The starting design is a 126-residue nanobody (VHH) modelled against a carrier domain-containing protein from Actinomycetes. All structures and effects on binding described here are computational predictions, not measurements.

Target sequence: MTSTQSTHSEVFTVVREVVSDILPEVTDIPGHKHLKDLGADSVDRVEIILALMDHFGVQAPMSDFSAVPDVDRLVAFLAERSTR

Starting nanobody: QVQLVESGGGLVQAGGSLRLSCAVSGRTSNTKSVGWFRQAPGKEREFVAGILLSDGSTYVADSAKGRFTISRDNAKNSVYLQMDSLKPEDTALYYCAASAGLNPSRLPEARVYKYWGQGTQVTVSS

Predicted complex (target, then binder):
Amino acid sequence: MTSTQSTHSEVFTVVREVVSDILPEVTDIPGHKHLKDLGADSVDRVEIILALMDHFGVQAPMSDFSAVPDVDRLVAFLAERSTR
Amino acid sequence: QVQLVESGGGLVQAGGSLRLSCAVSGRTSNTKSVGWFRQAPGKEREFVAGILLSDGSTYVADSAKGRFTISRDNAKNSVYLQMDSLKPEDTALYYCAASAGLNPSRLPEARVYKYWGQGTQVTVSS
């Protein structure tokens, strides 16, 4: 657990919005699940990640995301690198 | 936060043509694709055609291929469905719908479209 709750909460909110926009049938986003387990195919995952990087001003190669195991770690990855 | 309004429906004889319009308004910068769907009484809603707004790439369902053309006018925030060689089986309520996604394999899937218009009736008489 971290003391950066507002930053983590803000990032998670944006992740939920981006996923909901691209995959509207996804109504719940458990932090412990990978995007593929929410029904995102490889093209969907690239779209979601690119939108999130654009939103947070993150510059990272797509390969950095290949080891991210779930939404919680995706949120942490973005929060750590966000320029906003 | 996105509204879509269809127009151009009506009654036409078999072999005739109609042009449907879909005016997209509101927060349009997040709209990446538009699809046309139709539903006849007693039938399931089916995909007709879709377009990616960034580059104009299109996909047309087999039932409409060669007869229907989807196009866009980004300056007017509008998408069009030109329907030629109309048949009585084309009779349906036609909807346009908007999605934030760019995945071409999802264009036929109604569930990825977050915003829907109210529909415009197309009736093709024999």
């Amino acid at each position: 657990m971290t003391s950066t709750q507002s930053t983590h909460s803000e990032v998670f909110t944006v992740v939920r919005e981006v996923v909901s926009d691209i995959l509207p049938e996804v109504t719940d986003i458990p932090g412990h699940k990978h995007l593929k387990d929410l029904g995102a195919d490889s093209v969907d995952r690239v779209e979601i990640i690119l939108a999130l990087m654009d939103h947070f001003g993150v510059q990272a190669p797509m390969s950095d995301f290949s080891a991210v195991p779930d939404v919680d770690r995706l949120v942490a990855f973005l929060a750590e690198r966000s320029t906003r | 936060q996105v509204q879509l309004v269809e127009s151009g429906g009506g009654l036409v004889q078999a072999g005739g043509s109609l042009r449907l319009s879909c005016a997209v308004s509101g927060r349009t910068s997040n709209t990446k694709s538009v699809g046309w769907f139709r539903q006849a009484p007693g039938k399931e809603r089916e995909f007709v055609a879709g377009i990616l707004l960034s580059d104009g790439s299109t996909y047309v369902a087999d039932s409409a291929k060669g007869r229907f053309t989807i196009s866009r006018d980004n300056a007017k925030n509008s998408v069009y469905l030109q329907m030629d060689s109309l048949k009585p089986e084309d009779t349906a309520l036609y909807y346009c719908a908007a999605s934030a996604g760019l995945n071409p394999s999802r264009l036929p899937e109604a569930r990825v479209y977050k915003y829907w218009g109210q529909g415009t009736q197309v009736t093709v008489s024999s």

Residues are numbered sequentially along each chain. The nanobody meets an acidic, largely helical surface, mainly through CDR3. In that loop, A100 rests against target D21, L102 against target E47 and N103 against target V43. L102 and N103 make backbone hydrogen bonds to E47, and N103 also hydrogen-bonds to target D41 and D44. R106 forms salt bridges with those aspartates and a hydrogen bond to the backbone of target G39. R111 pairs with target E25 and K114 with target D21, which also hydrogen-bonds to N30 of CDR1.

## Step 1: R111G/K114I

Variant R111G/K114I has far lower predicted affinity than the starting design. The mutations remove the positive charges that pair with target E25 and D21, and the nanobody can no longer be placed reliably. Lost charge pairing is a likely cause, although the share of each mutation is unknown.

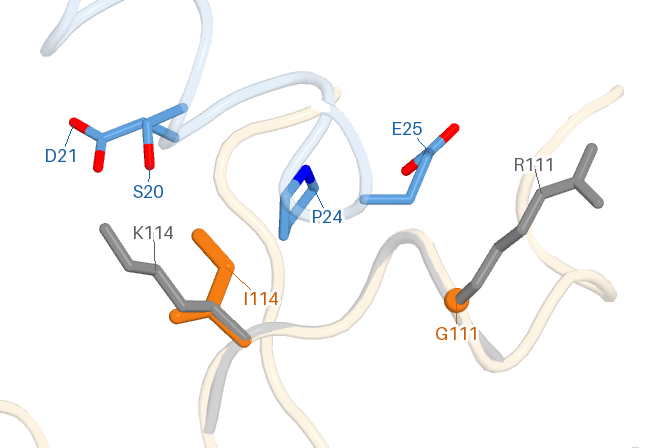
R111G/K114I overlaid on the earlier pose near target S20, D21, P24 and E25, with old side chains in gray, new ones in orange and target residues in blue. Dashes in these pictures mark polar contacts in a single prediction; only those that persist from model to model count as bonds in the text.

## Step 2: R106N/K114N

R106N/K114N strongly destabilizes the modelled complex, leaving its geometry uncertain. Asparagine can hydrogen-bond but cannot replace the salt bridges from R106 to target D41 and D44, or from K114 to target D21. Polarity alone seems insufficient at one or both positions.

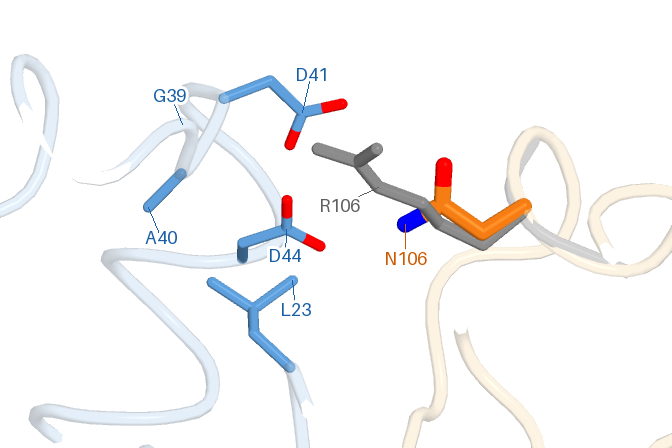
R106N overlaid on the earlier pose near target G39, D41 and D44.

## Step 3: N30S/K114L

The binder is changed by N30S/K114L, and severe impairment of binding is predicted. Both original residues contact target D21. Serine shortens the reach of a hydrogen-bonding group and leucine removes a charge, which may explain why no dependable binding mode emerges.

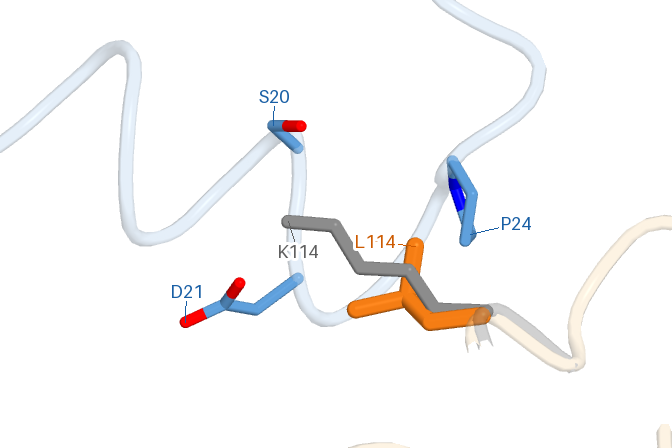
K114L overlaid on the earlier pose near target S20, D21 and P24.

## Step 4: G101R/L102R

With G101R/L102R in place, the target is predicted to be engaged better than by the starting design. Whereas G101 only grazes target E47, R101 forms salt bridges with target D44 and E47, lies against target I22 and hydrogen-bonds to its backbone. R102 gives up the leucine's packing and backbone hydrogen bond, keeping only a marginal contact with E47.

Nearby, R111 gains salt bridges to target D41 and D44, and R106 settles against target V43, while N103 loses its contacts with these residues. The contacts suggest that R101 drives the gain by placing a positive charge among carboxylates, but this step does not separate the mutations. Both are carried forward.

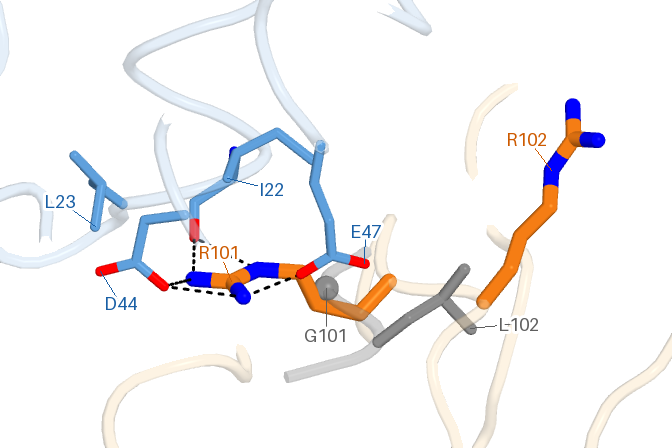
G101R/L102R with target I22, L23, D44 and E47.

## Step 5: A100L

Variant A100L shows a large drop in computed affinity relative to the best design so far. The alanine sits against target D21, and with leucine no convincing arrangement is found. The site probably has little room for a branched, nonpolar side chain.

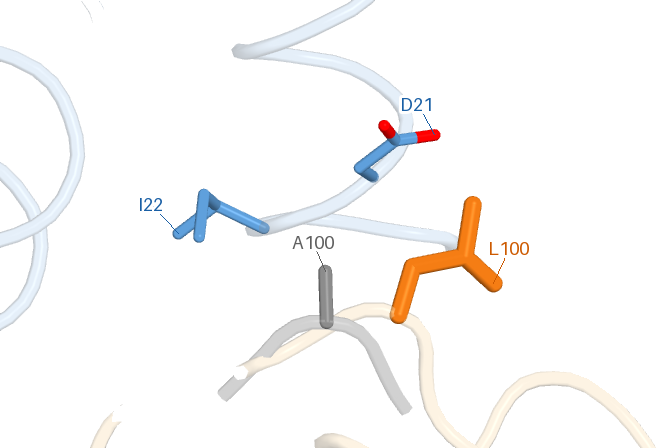
A100L with target D21 and I22.

## Step 6: T31V/V112I

T31V/V112I stabilizes the predicted complex, and both mutations are kept. Binder position 31, in CDR1, makes no persistent target contact before or after. V112 brushes target D21, I22 and P24, and I112 only brushes D21 and P24, while R106 loses its salt bridge to target D44. These contacts do not explain the improvement.

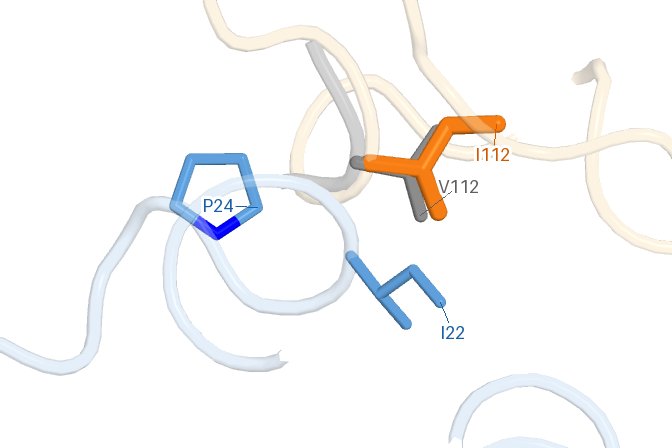
V112I with target I22 and P24.

## Step 7: A100G/I112V

Introducing A100G/I112V greatly impairs predicted binding and leaves the nanobody's placement unresolved. Glycine removes the methyl group that meets target D21 and may loosen the loop, while I112V undoes part of step 6. Either could contribute.

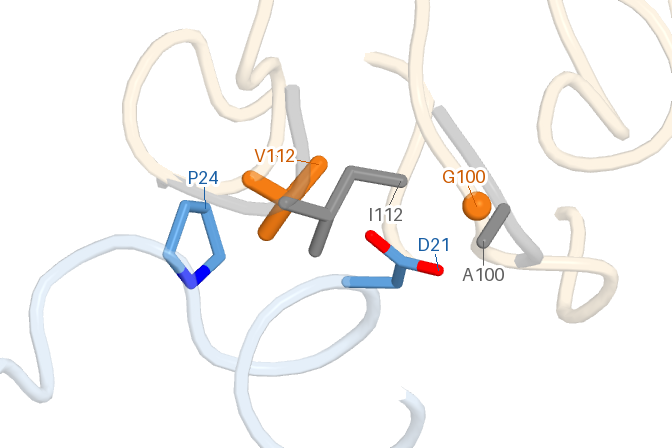
A100G/I112V with target D21 and P24.

## Step 8: K114F

With K114F, modelled engagement is weaker than in the best design so far. Here K114 hydrogen-bonds to target S20, pairs with D21 and lies against P24. Phenylalanine packs against D21 and P24, and binder R102 gains a backbone hydrogen bond to target E47, but this apparently does not repay the loss of the lysine's polar contacts.

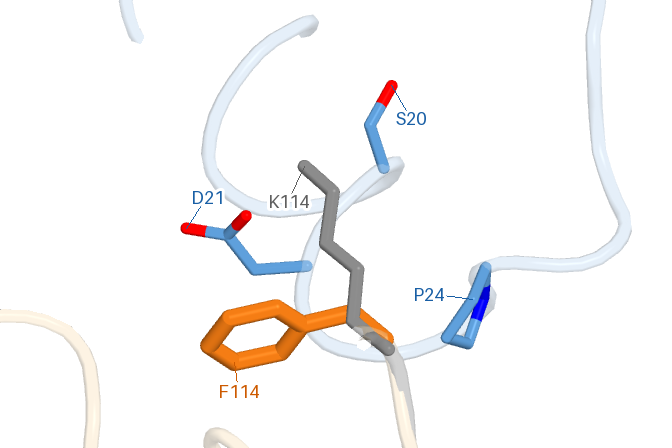
K114F with target S20, D21 and P24.

## Step 9: R106H

Variant R106H roughly matches the best design so far in predicted affinity. Histidine stays against target V43 and replaces the salt bridge to target D41 with a hydrogen bond. Binder S105 and R111 gain packing with target V43 and E25, respectively, while R101 loses its salt bridge to target E47. These changes may offset one another, and R106 is retained.

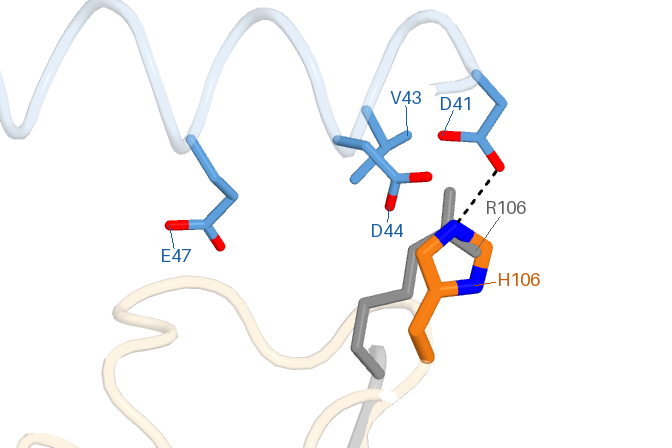
R106H with target D41, V43, D44 and E47.

## Step 10: N103Y

The computed outcome of N103Y is a more stable complex. The asparagine lies against target E47 and makes a backbone hydrogen bond to it. Tyrosine loses that bond but keeps the packing and extends it to target L50. Covering this nonpolar side chain with an aromatic ring plausibly accounts for the gain, and N103Y is carried forward.

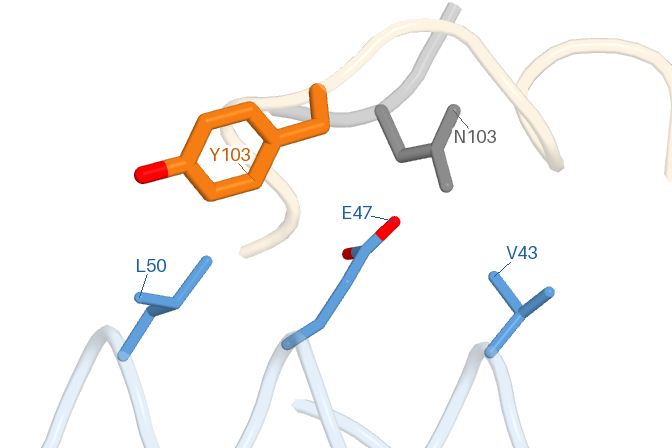
N103Y with target V43, E47 and L50.

## Step 11: Y103M/Y113I

The change Y103M/Y113I is expected to impair binding severely. It removes the ring that covers target E47 and L50, along with a tyrosine that only skims target P24. No reliable complex is obtained, so the loss cannot be traced to either site.

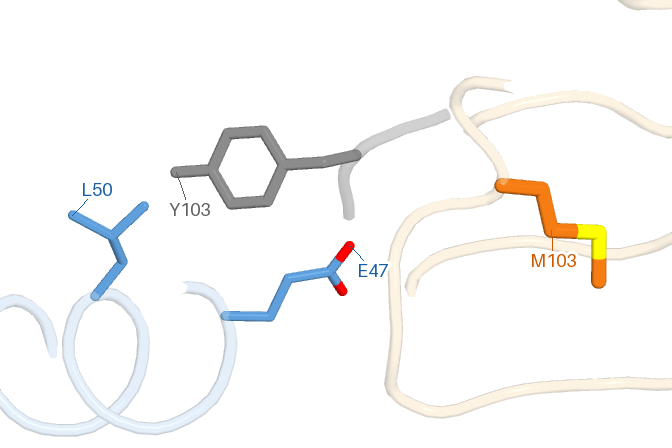
Y103M overlaid on the earlier pose near target E47 and L50.

## Step 12: R102K/Y113V

With R102K/Y113V in place, predicted engagement is far poorer, and the binding mode is uncertain. In the best design so far, R102 forms a salt bridge with target D54. Lysine keeps the charge but may lack the reach, while valine at binder position 113 could disturb the loop near target P24.

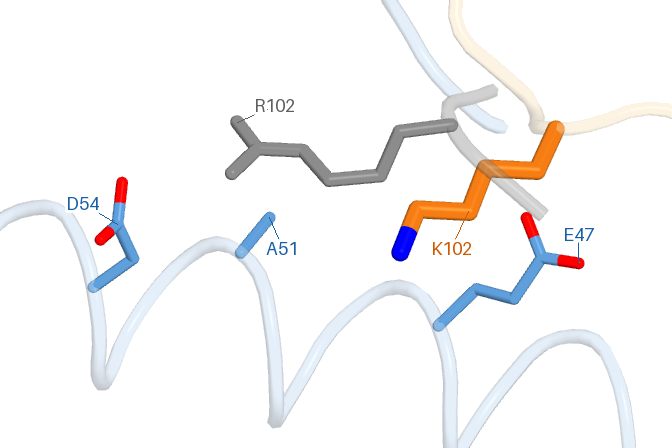
R102K overlaid on the earlier pose near target E47, A51 and D54.

## Step 13: R101S

Variant R101S has sharply decreased predicted affinity. Serine hydrogen-bonds to target E47 but loses the arginine's salt bridges to D44 and E47 and its contacts with I22. Binder R106 regains a salt bridge to target D44 without rescuing the design. This single mutation supports a central role for R101.

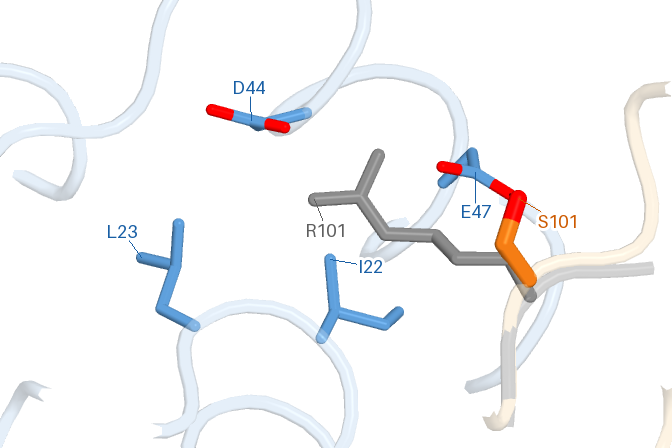
R101S with target I22, L23, D44 and E47.

## Step 14: Y113F

Y113F greatly destabilizes the modelled complex, and no trustworthy placement remains. Only a hydroxyl is removed, from a residue that scarcely reaches target P24, so the interface contacts do not explain the result. The hydroxyl might help to hold CDR3 in shape.

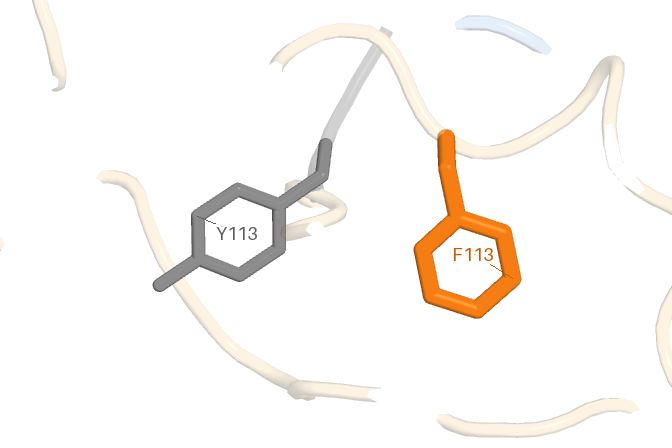
Y113F, with no target residue near enough to be drawn.

## Step 15: R101T/K114L

The binder is changed by R101T/K114L, and a large loss of predicted binding follows, with no well-defined complex. Neither replacement can supply the charge that pairs R101 with target D44 and E47, or K114 with target D21. The result agrees with the single mutations at these positions.

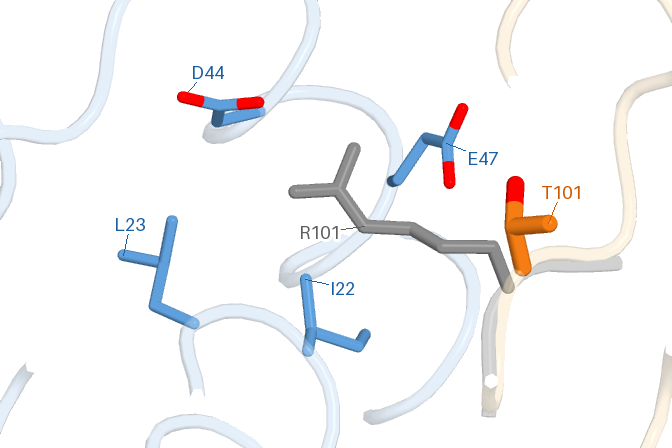
R101T overlaid on the earlier pose near target I22, L23, D44 and E47.

## Step 16: A100H/R102K

With A100H/R102K, the target is predicted to be engaged much less well than by the best design so far. H100 still lies against target D21, but K102 loses the salt bridge to target D54 and has no lasting contact. That loss, crowding by the larger histidine, or both may be responsible.

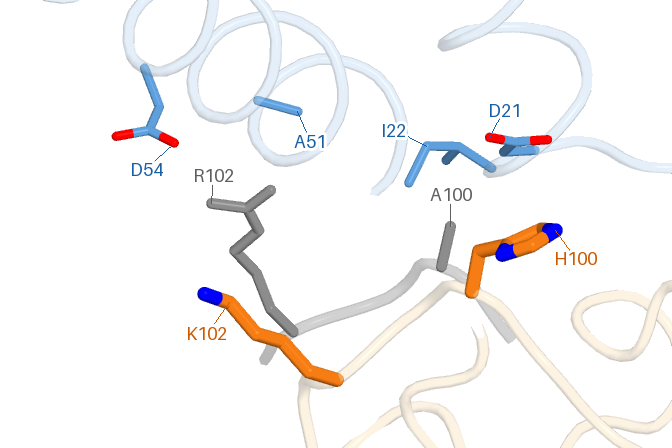
A100H/R102K with target D21, I22, A51 and D54.

## Step 17: Y103K/R111E

Variant Y103K/R111E falls far below the best design so far in computed affinity and cannot be positioned with confidence. Glutamate would be expected to repel target D41 and D44, the partners of R111, while lysine removes the aromatic surface facing target E47 and L50.

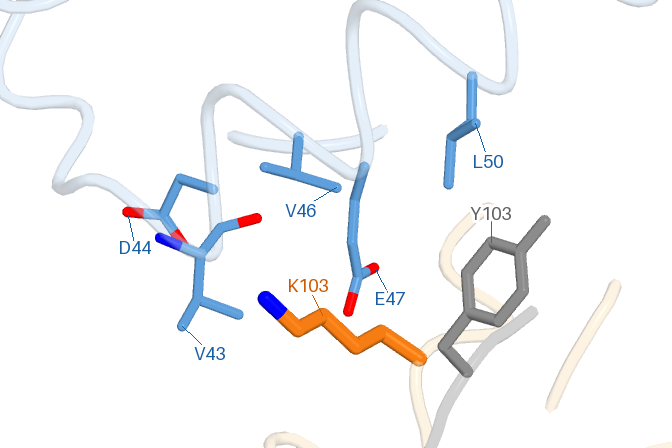
Y103K overlaid on the earlier pose near target V43, D44, E47 and L50.

## Step 18: Y103R/Y113D

Y103R/Y113D is predicted to destabilize the complex heavily, leaving the nanobody's orientation in doubt. The ring against target E47 and L50 is again removed, and a negative charge enters the sensitive binder position 113, near an acidic surface. Either change could account for the result.

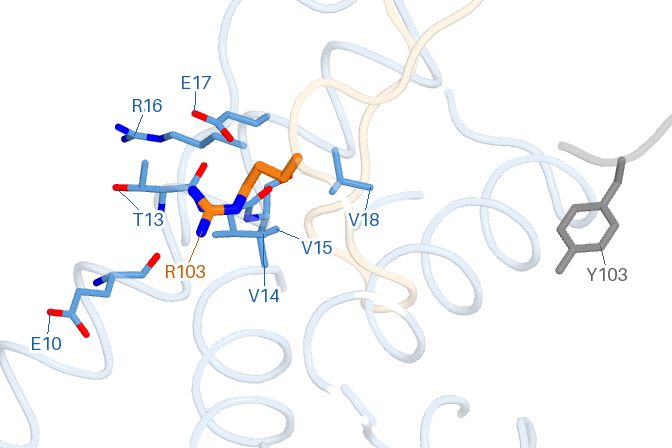
Y103R overlaid on the earlier pose, with target E10 and T13 through V18.

## Step 19: K114F

K114F, now made in the design carrying Y103, severely impairs predicted binding. As in step 8, the ring packs against target D21 and P24 but loses the hydrogen bond to S20 and the salt bridge to D21. Binder N30 gains a hydrogen bond to D21, which apparently does not compensate.

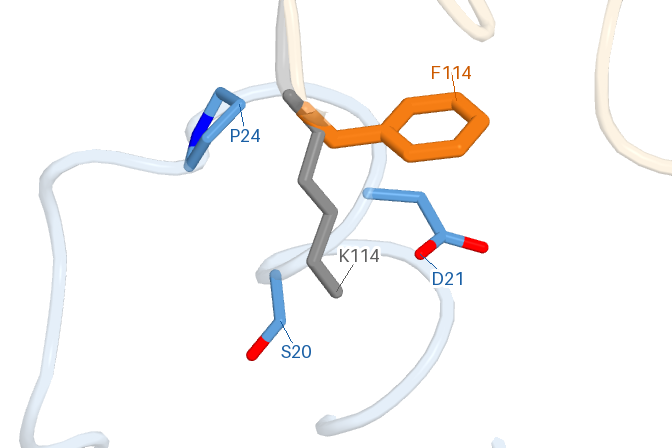
K114F beside target S20, D21 and P24.

## The best design and what the target favors

The best design overall is that of step 10, T31V/G101R/L102R/N103Y/V112I. It is predicted to bind far better than the starting design, and its interface is modelled with confidence.

Final nanobody: QVQLVESGGGLVQAGGSLRLSCAVSGRTSNVKSVGWFRQAPGKEREFVAGILLSDGSTYVADSAKGRFTISRDNAKNSVYLQMDSLKPEDTALYYCAASARRYPSRLPEARIYKYWGQGTQVTVSS

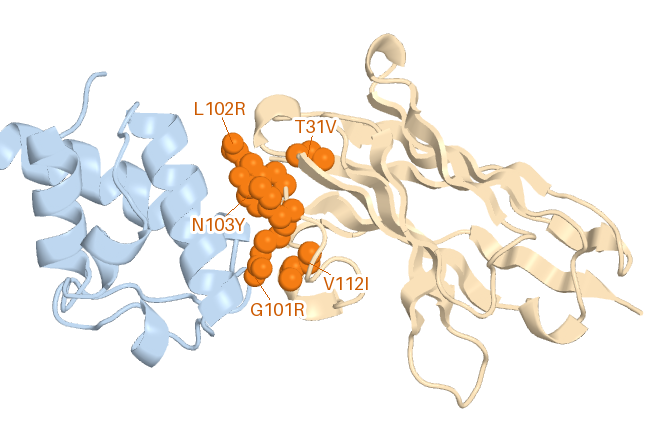
The whole final complex, with the target in pale blue, the binder in pale orange and side chains that differ from the start as orange spheres.

The predictions favor a CDR3 that presents long, positively charged side chains to the target's carboxylates. The clearest cases are R101, which bridges target D44 and E47 while contacting I22, and K114, which engages target S20, D21 and P24. R111 pairs with target D41 and D44, and R102 with target D54, although both are tested only alongside other mutations. Binder position 106, facing target D41 and V43, accepts histidine about as well as arginine.

Around these charges, the predictions favor tyrosine at binder position 103 to cover target E47 and L50, and a small alanine at 100 against target D21. They also favor Y113 and the V31/I112 pair, despite little or no direct contact with the target. They argue against neutralizing binder positions 101 or 114, adding acidic residues to CDR3, enlarging position 100, or treating Y113 as free to change because it lies at the edge of the interface.